# Mutating a minibinder against cobalt-precorrin-5A hydrolase

The target was cobalt-precorrin-5A hydrolase from Pseudomonas.

Target sequence: MNEVRDRPLWVVGLGCQRGCSALELRLLMEDGLRECRLELADVAAIASIDDKSDEEGLLELGRGLGLTIGFFSARELATYESQLSHRSDIAFERTGCYGVAESAALAMATRLTGSPATLAIPRRKSPHATFALATAI

Starting binder sequence: ERRRRLERKLELAEEAVRTFRRRLRNNLRVFRRNSRRGGRSSRAQLRLILQQRENFREQIAAILSSP

Predicted starting complex, target first:
């Protein structure tokens, strides 16, 4: 038995419609993390698509939680298409990305660890937002 | 009334401190692990740690400046 296991890194990916509130995002995130018995303090970063870099609800969420938000271009996120559990044609039409939450989480977890990332929680939805959780060791 | 506002600010600041310390500890563990593996993502992790410190400063400033 290993005396100490390497701790996985956890990254939350978020997608949102224009004007989505920070409260809706926080509740969605908390509900998703509960599935893995994780707390907000266990999350290393939030990730999203750079089209949302000016969405006040998302920025407010990051400030309120003290979490960095990593933003990625649609081109960077496209490299994760084969790992998506859900593909949204509407999201692709609007952003160039079939699955913002899942691909952003995978991209950030990969960037931070230099290791392949996997989805710990596939896409979850609220009325105006999406959530996913990625992990890497 | 003023005392209650100060007590609420203290509670919020204490929570922010606890959260910051836990995240920093976890991020440093990942940083050390990557260094043992040749450090392929060390710059990204250092950038994350530095940004988390700045986010914490902004959190505290917002708490202190609230009405």
């Amino acid at each position: 038995m290993n005396e100490v296991r390497d701790r996985p890194l956890w990254v939350v990916g978020l997608g949102c419609q224009r004007g989505c509130s920070a409260l809706e995002l926080r509740l969605l995130m908390e509900d998703g993390l509960r599935e893995c018995r994780l707390e907000l303090a266990d999350v290393a970063a939030i990730a999203s698509i750079d089209d949302k870099s000016d969405e006040e609800g998302l920025l407010e969420l990051g400030r309120g939680l003290g979490l960095t938000i990593g933003f990625f271009s649609a081109r960077e996120l496209a490299t994760y298409e084969s790992q998506l559990s859900h593909r949204s044609d509407i999201a692709f039409e609007r952003t160039g990305c079939y699955g913002v939450a899942e691909s952003a989480a995978l991209a950030m977890a990969t960037r931070l660890t230099g290791s392949p990332a996997t989805l710990a929680i596939p896409r979850r939805k609220s009325p105006h937002a999406t959530f996913a959780l990625a992990t890497a060791i | 009334e003023r005392r209650r506002r100060l007590e609420r600010k203290l509670e919020l600041a204490e929570e922010a401190v606890r959260t910051f310390r836990r995240r920093l500890r976890n991020n440093l563990r990942v940083f050390r692990r990557n260094s043992r593996r040749g450090g392929r993502s060390s710059r990204a992790q250092l950038r994350l740690i530095l940004q988390q410190r700045e986010n914490f400063r902004e959190q505290i400033a917002a708490i202190l400046s609230s009405p």

All structures and changes in binding described here were predicted by computation, and none was checked by experiment.

## Step 1: His23 and Tyr34

The binder received histidine in place of Arg23 and tyrosine in place of Asn34. Arg23 had hydrogen-bonded to the target's backbone at Leu40, Val43 and Leu65, and Asn34 to its backbone at Leu112. Predicted affinity was far lower, and no reliable bound structure emerged. Histidine probably could not match arginine's reach and hydrogen-bond donors, though tyrosine may also have hurt.

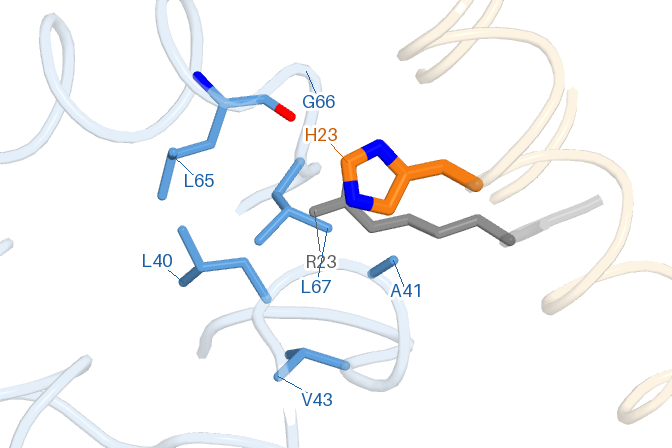
Histidine (orange) in place of Arg23 (gray), with target residues including Leu40, Val43 and Leu65 in blue. The close-ups each come from a single predicted structure, whose polar contacts are dashed; the text goes by what most predictions agree on, which may be fewer bonds.

## Step 2: Phe23 and Ile40

Next came phenylalanine in place of Arg23 and isoleucine in place of Arg40, which had no stable target contact. Computed binding went down sharply, again without a trustworthy complex. Phenylalanine's ring cannot donate hydrogen bonds, so both steps pointed toward a need for Arg23.

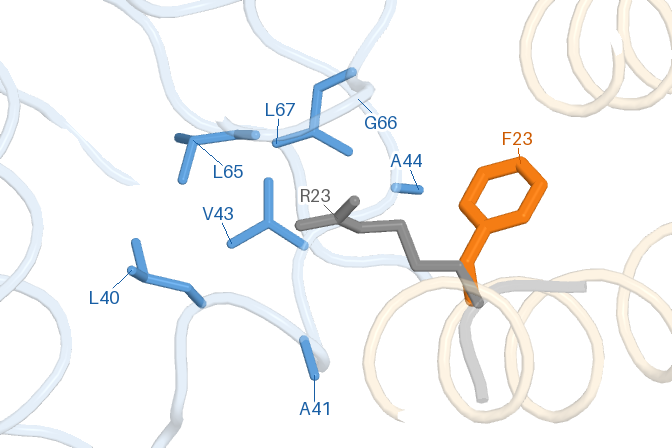
Phenylalanine in place of Arg23, with target Leu40, Val43 and Leu65.

## Step 3: Asn44 and Arg45

This step put asparagine in place of Ala44, which lay against target Arg111, and arginine in place of Gln45, which touched and hydrogen-bonded to target Leu112. The design ranked far worse. Asn44 bonded to Arg111's backbone and Arg45 reached target Leu9, but the binder's Val30, Arg33 and Asn34 lost contacts. The larger side chains may have crowded the neighboring helix.

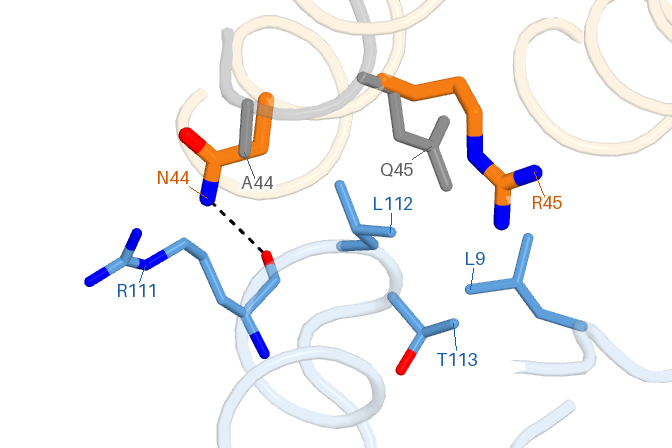
Asparagine in place of Ala44 and arginine in place of Gln45, with target Leu9, Arg111 and Leu112.

## Step 4: Gln41 and Leu59

Glutamine went in place of Ser41, which rested on target Thr113, and leucine in place of Gln59, which hydrogen-bonded to target Gly64's backbone. Predicted affinity decreased. Gln41 touched Thr113 and Gly114 of the target, while Leu59 merely packed against Gly64. The missing hydrogen bond may have mattered, as may contacts lost by the binder's Ala44 and Gln45.

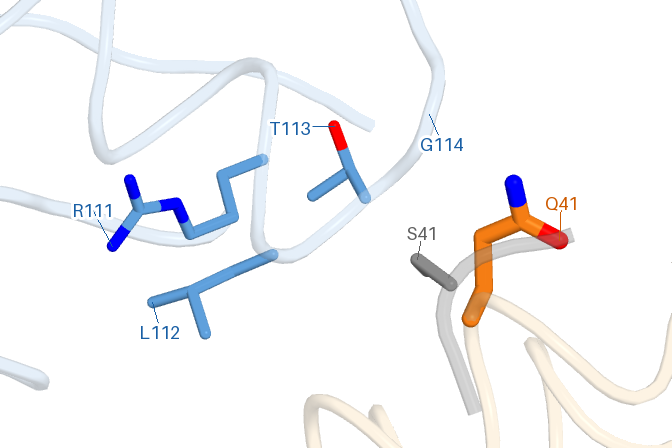
Glutamine in place of Ser41, with target Thr113 and Gly114.

## Step 5: Arg51 and Ile52

The mutations were arginine in place of Gln51, which leaned on target Thr68, and isoleucine in place of Gln52, which bonded to target Ala44's backbone. The pair was computed to be unfavorable. Arg51 still touched Thr68, but Ile52 made no lasting contact, and the binder's Arg33 and Arg37 lost backbone hydrogen bonds, possibly explaining the decline.

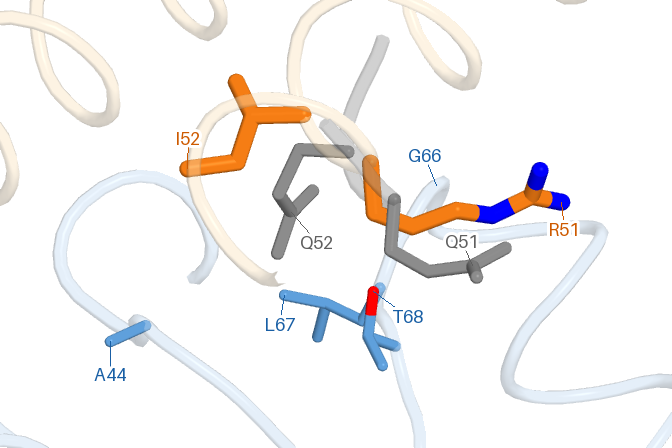
Arginine in place of Gln51 and isoleucine in place of Gln52, with target Ala44 and Thr68.

## Step 6: Leu26 and Met52

Leucine was tried in place of Asn26, a hydrogen-bond partner of target Arg7, with methionine in place of Gln52, the partner of target Ala44. Predicted affinity was much lower. Leu26 only grazed Arg7, and Met52 scarcely reached target Thr68. Both hydrogen bonds disappeared, apparently without useful hydrophobic packing in return.

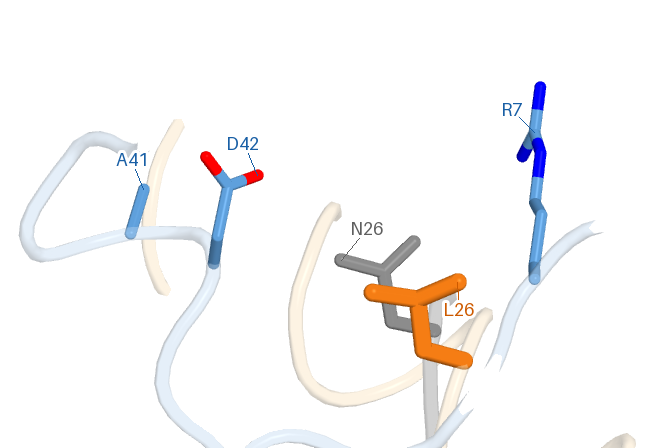
Leucine in place of Asn26, with target Arg7.

## Step 7: Tyr27 and Phe52

Here the binder took tyrosine in place of Asn27, which brushed target Ala44, and phenylalanine in place of Gln52, which bonded to it. Computed binding held about level. Tyr27 took over the bond to Ala44's backbone and packed against target Leu112, perhaps compensating for the loosely engaged Phe52. The starting design remained the running best.

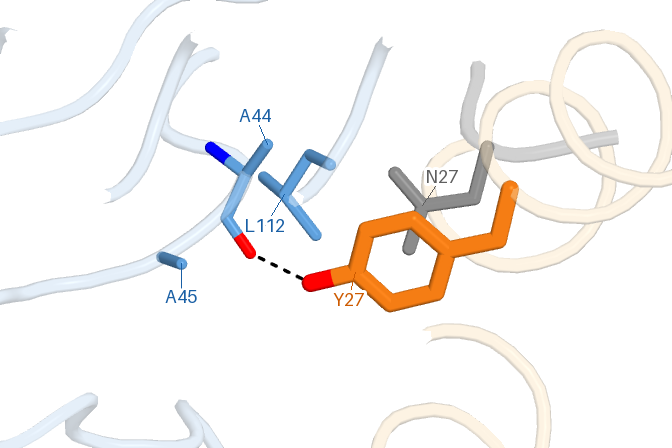
Tyrosine in place of Asn27, with target Ala44 and Leu112.

## Step 8: Glu29 and Glu51

Glutamate went in place of both Arg29, which sat near the like-charged target Arg7, and Gln51, which touched target Thr68. Predicted affinity increased greatly, making this the running best. Glu51 hydrogen-bonded to Thr68, and the repulsion between Arg29 and Arg7 was gone, although Glu29 now neighbored the negative target Asp6. Either mutation could have driven the gain, and both were carried forward.

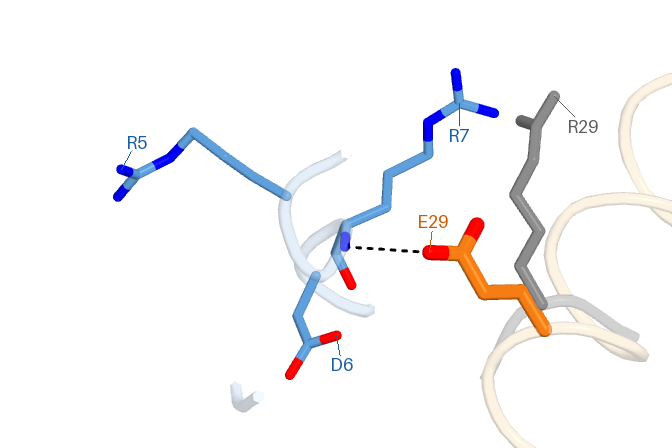
Glutamate in place of Arg29, with target Asp6 and Arg7.

## Step 9: Tyr19 and Asp59

This variant had tyrosine in place of Thr19, which rested on target Ala41, and aspartate in place of Gln59, the partner of target Gly64. It ranked far worse. Tyr19 added contacts with target Leu40 and Leu65, but the binder shifted and Asp59 lost touch with the target. The bulky ring may have displaced the helix, and aspartate could not donate glutamine's hydrogen bond.

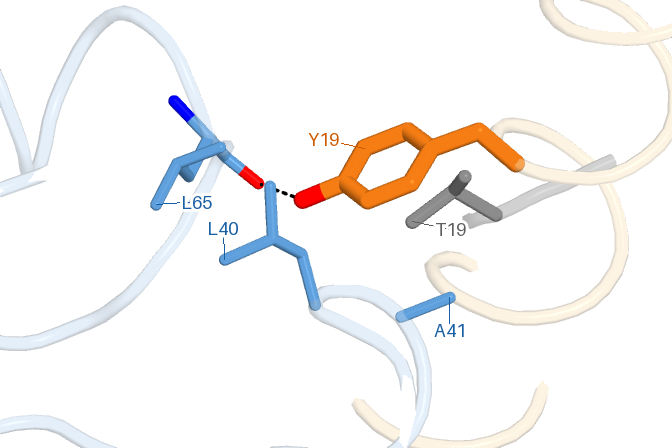
Tyrosine in place of Thr19, with target Leu40, Ala41 and Leu65.

## Step 10: Gln34 and Phe51

Glutamine was placed at position 34 in place of Asn34, which contacted target Leu112 and Thr113, and phenylalanine in place of Glu51, the partner of target Thr68. Computed binding fell steeply, leaving no dependable bound structure. Phenylalanine could not keep the Thr68 hydrogen bond, and the longer glutamine may have fitted poorly.

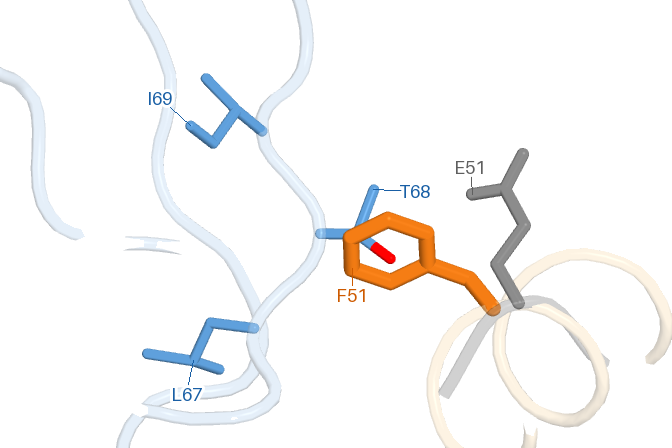
Phenylalanine in place of Glu51, overlaid on the earlier design's pose, with target Leu67, Thr68 and Ile69.

## Step 11: Arg26 and Gln51

The binder received arginine in place of Asn26, which bonded to target Arg7, and glutamine in place of Glu51, which bonded to target Thr68. Predicted affinity was far lower. Arg26 formed a salt bridge with target Asp42 but brought positive charge beside Arg7, while Gln51 touched Thr68 without a hydrogen bond. Both changes plausibly contributed.

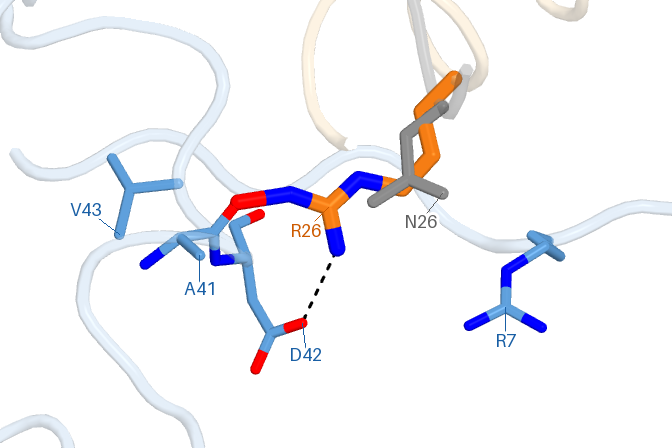
Arginine in place of Asn26, with target Arg7 and Asp42.

## Step 12: Trp26 and Tyr52

Tryptophan came in place of Asn26, beside target Arg7, and tyrosine in place of Gln52, by now only loosely touching the target. The pair was computed to be strongly unfavorable. Trp26 lay against target Arg7 and Pro8, and Tyr52 bonded to target Ala44's backbone. However, the binder's Val30 left target Leu9 and its Arg33 lost a salt bridge to target Asp6, suggesting that the rings disturbed the fit.

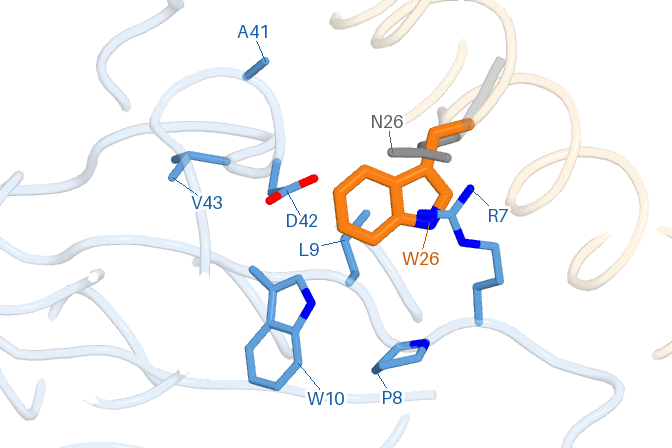
Tryptophan in place of Asn26, with target Arg7, Pro8 and Leu9.

## Step 13: Ala19 and Ala45

Alanine went in place of both Thr19, which packed against target Ala41, and Gln45, which now only skimmed target Leu9 and Leu112. Computed binding went up, and this became the running best, carrying both alanines forward. Neither made much contact, but the binder's Ala44 gained packing against Leu112. Small, helix-favoring residues may have helped the binder settle; the contacts alone did not explain the gain.

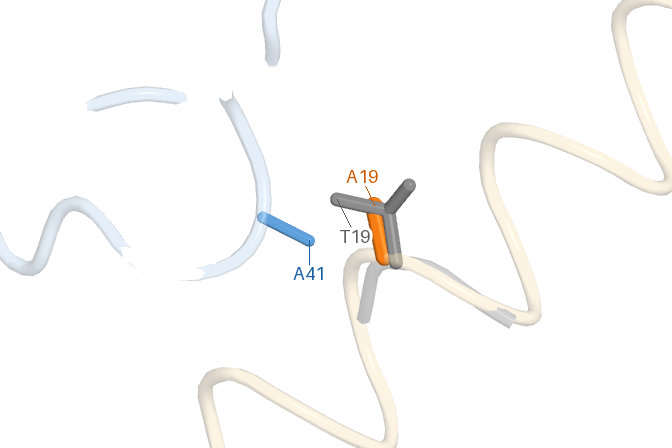
Alanine in place of Thr19, with target Ala41.

## Step 14: Arg26 and Ala40

Arginine was tried again in place of Asn26, which packed against target Arg7, with alanine in place of Arg40, which had no persistent contact. The design ranked worse. Ala40 stayed out of the interface, so the positive charge of Arg26 beside Arg7 was the likelier cause.

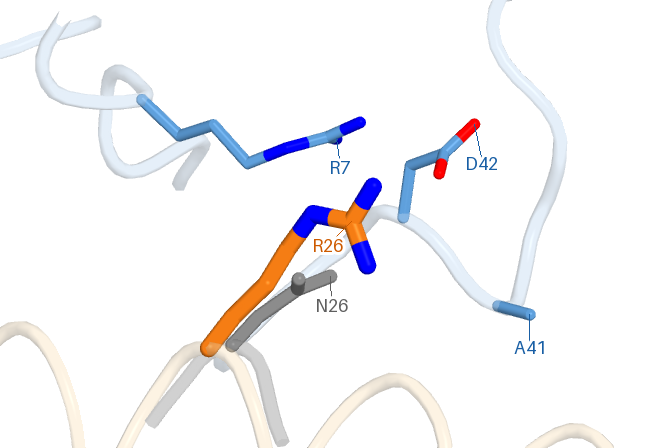
Arginine in place of Asn26, with target Arg7, Ala41 and Asp42.

## Step 15: Lys22 and Ala34

This step put lysine in place of Arg22, which formed salt bridges with target Glu39 and Asp42, and alanine in place of Asn34, which bonded to target Leu112. Predicted affinity was essentially unchanged. Lys22 kept the salt bridges, while Ala34 gave up the hydrogen bond. That bond thus seemed dispensable, so any harm from tyrosine or glutamine here had more likely come from size.

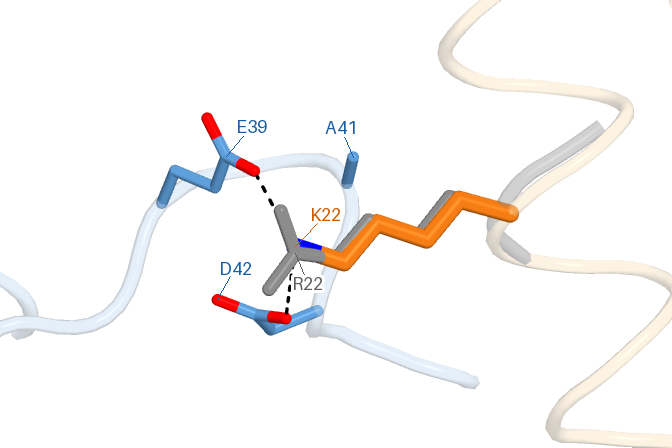
Lysine in place of Arg22, with target Glu39 and Asp42.

## Step 16: Arg26 and Ala41

Arginine in place of Asn26, next to target Arg7, was paired with alanine in place of Ser41, which bonded to the target's backbone at Thr113 and Gly114. Predicted affinity decreased. Ala41 kept only its packing on Thr113. Arg26 bridged to target Asp42 but again sat near Arg7, the liability common to all three Arg26 variants.

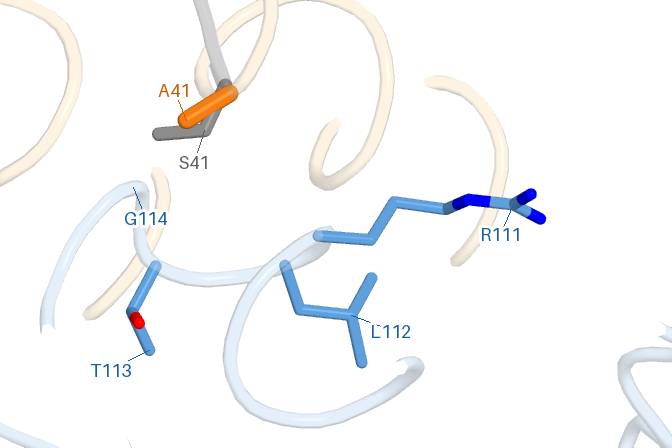
Alanine in place of Ser41, with target Thr113 and Gly114.

## Step 17: Lys22 and Asp62

Lysine in place of Arg22, the partner of target Glu39 and Asp42, came with aspartate in place of Ala62, which made no regular contact. The design ranked about the same. The salt bridges persisted and Asp62 stayed clear of the target, suggesting that either positive residue served at position 22.

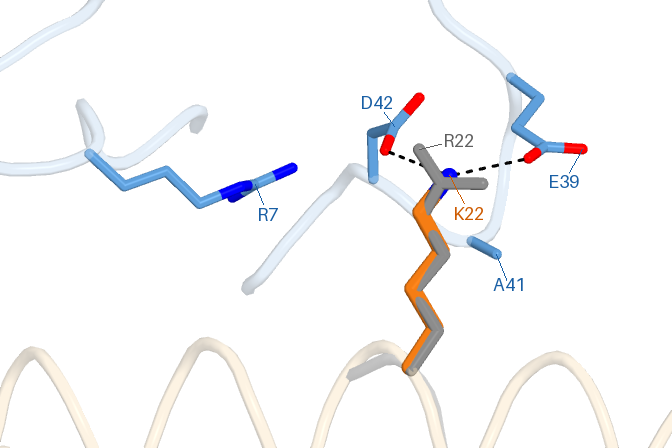
Lysine in place of Arg22, with target Arg7, Glu39 and Asp42.

## Step 18: Lys22 and Ala41

The binder took lysine in place of Arg22, which paired with target Glu39 and Asp42, and alanine in place of Ser41, which bonded to target Thr113 and Gly114. Computed binding hardly moved. Lys22 preserved the salt bridges, and Ala41 only lightly touched the target. Serine's hydrogen bonds appeared expendable, further implicating Arg26 in step 16.

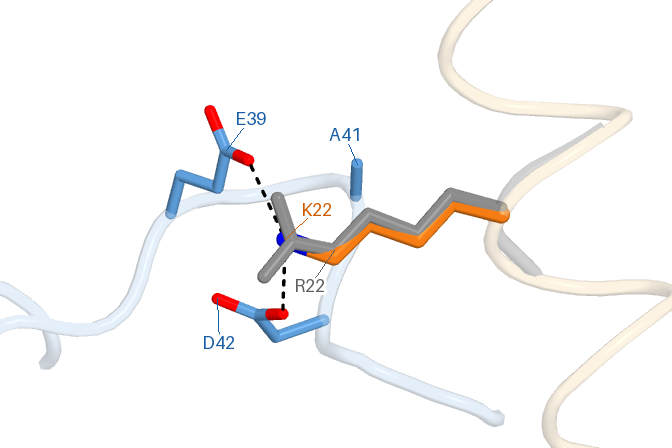
Lysine in place of Arg22, with target Glu39, Ala41 and Asp42.

## The final design

The best design was that of step 13, carrying Ala19, Glu29, Ala45 and Glu51. Its predicted affinity was far higher than the starting design's, and its interface was modelled with confidence.

Final binder sequence: ERRRRLERKLELAEEAVRAFRRRLRNNLEVFRRNSRRGGRSSRAALRLILEQRENFREQIAAILSSP

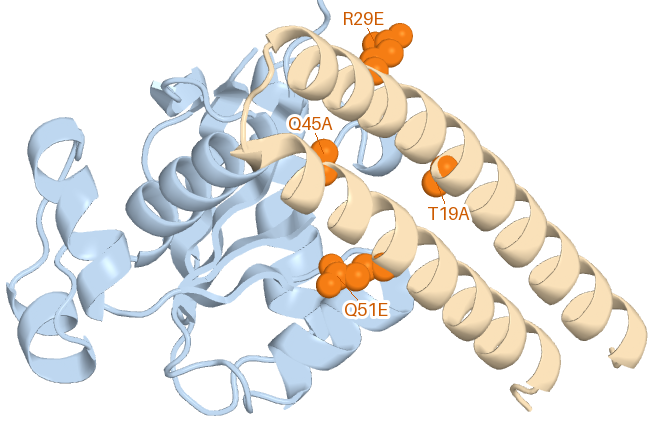
The final complex, with the target pale blue, the binder pale orange and side chains differing from the start as orange spheres.

## What this target wants from a binder

On the binder's first helix, the predictions favored arginine or lysine at position 22, facing target Glu39 and Asp42, and arginine at 23, bonding to the target's backbone at Leu40, Val43 and Leu65. Near target Arg7 they favored asparagine at 26 and glutamate at 29. The binder's Val30 packed against target Leu9, and its Arg33 and Arg37 bonded to exposed backbone, though these three were never varied.

On the second helix, the predictions favored glutamate at 51, bonding to target Thr68, and glutamine at 59, bonding to target Gly64. The binder's Leu48, also untested, supplied hydrophobic packing against target Ala44, Thr68 and Leu112. Small side chains suited binder positions 19, 34, 41, 44 and 45.

The predictions argued against replacing Arg23, adding positive charge beside target Arg7, or enlarging binder residues 19, 26 and 34. Because mutations came in pairs, these preferences remained inferences, best supported where a pattern recurred.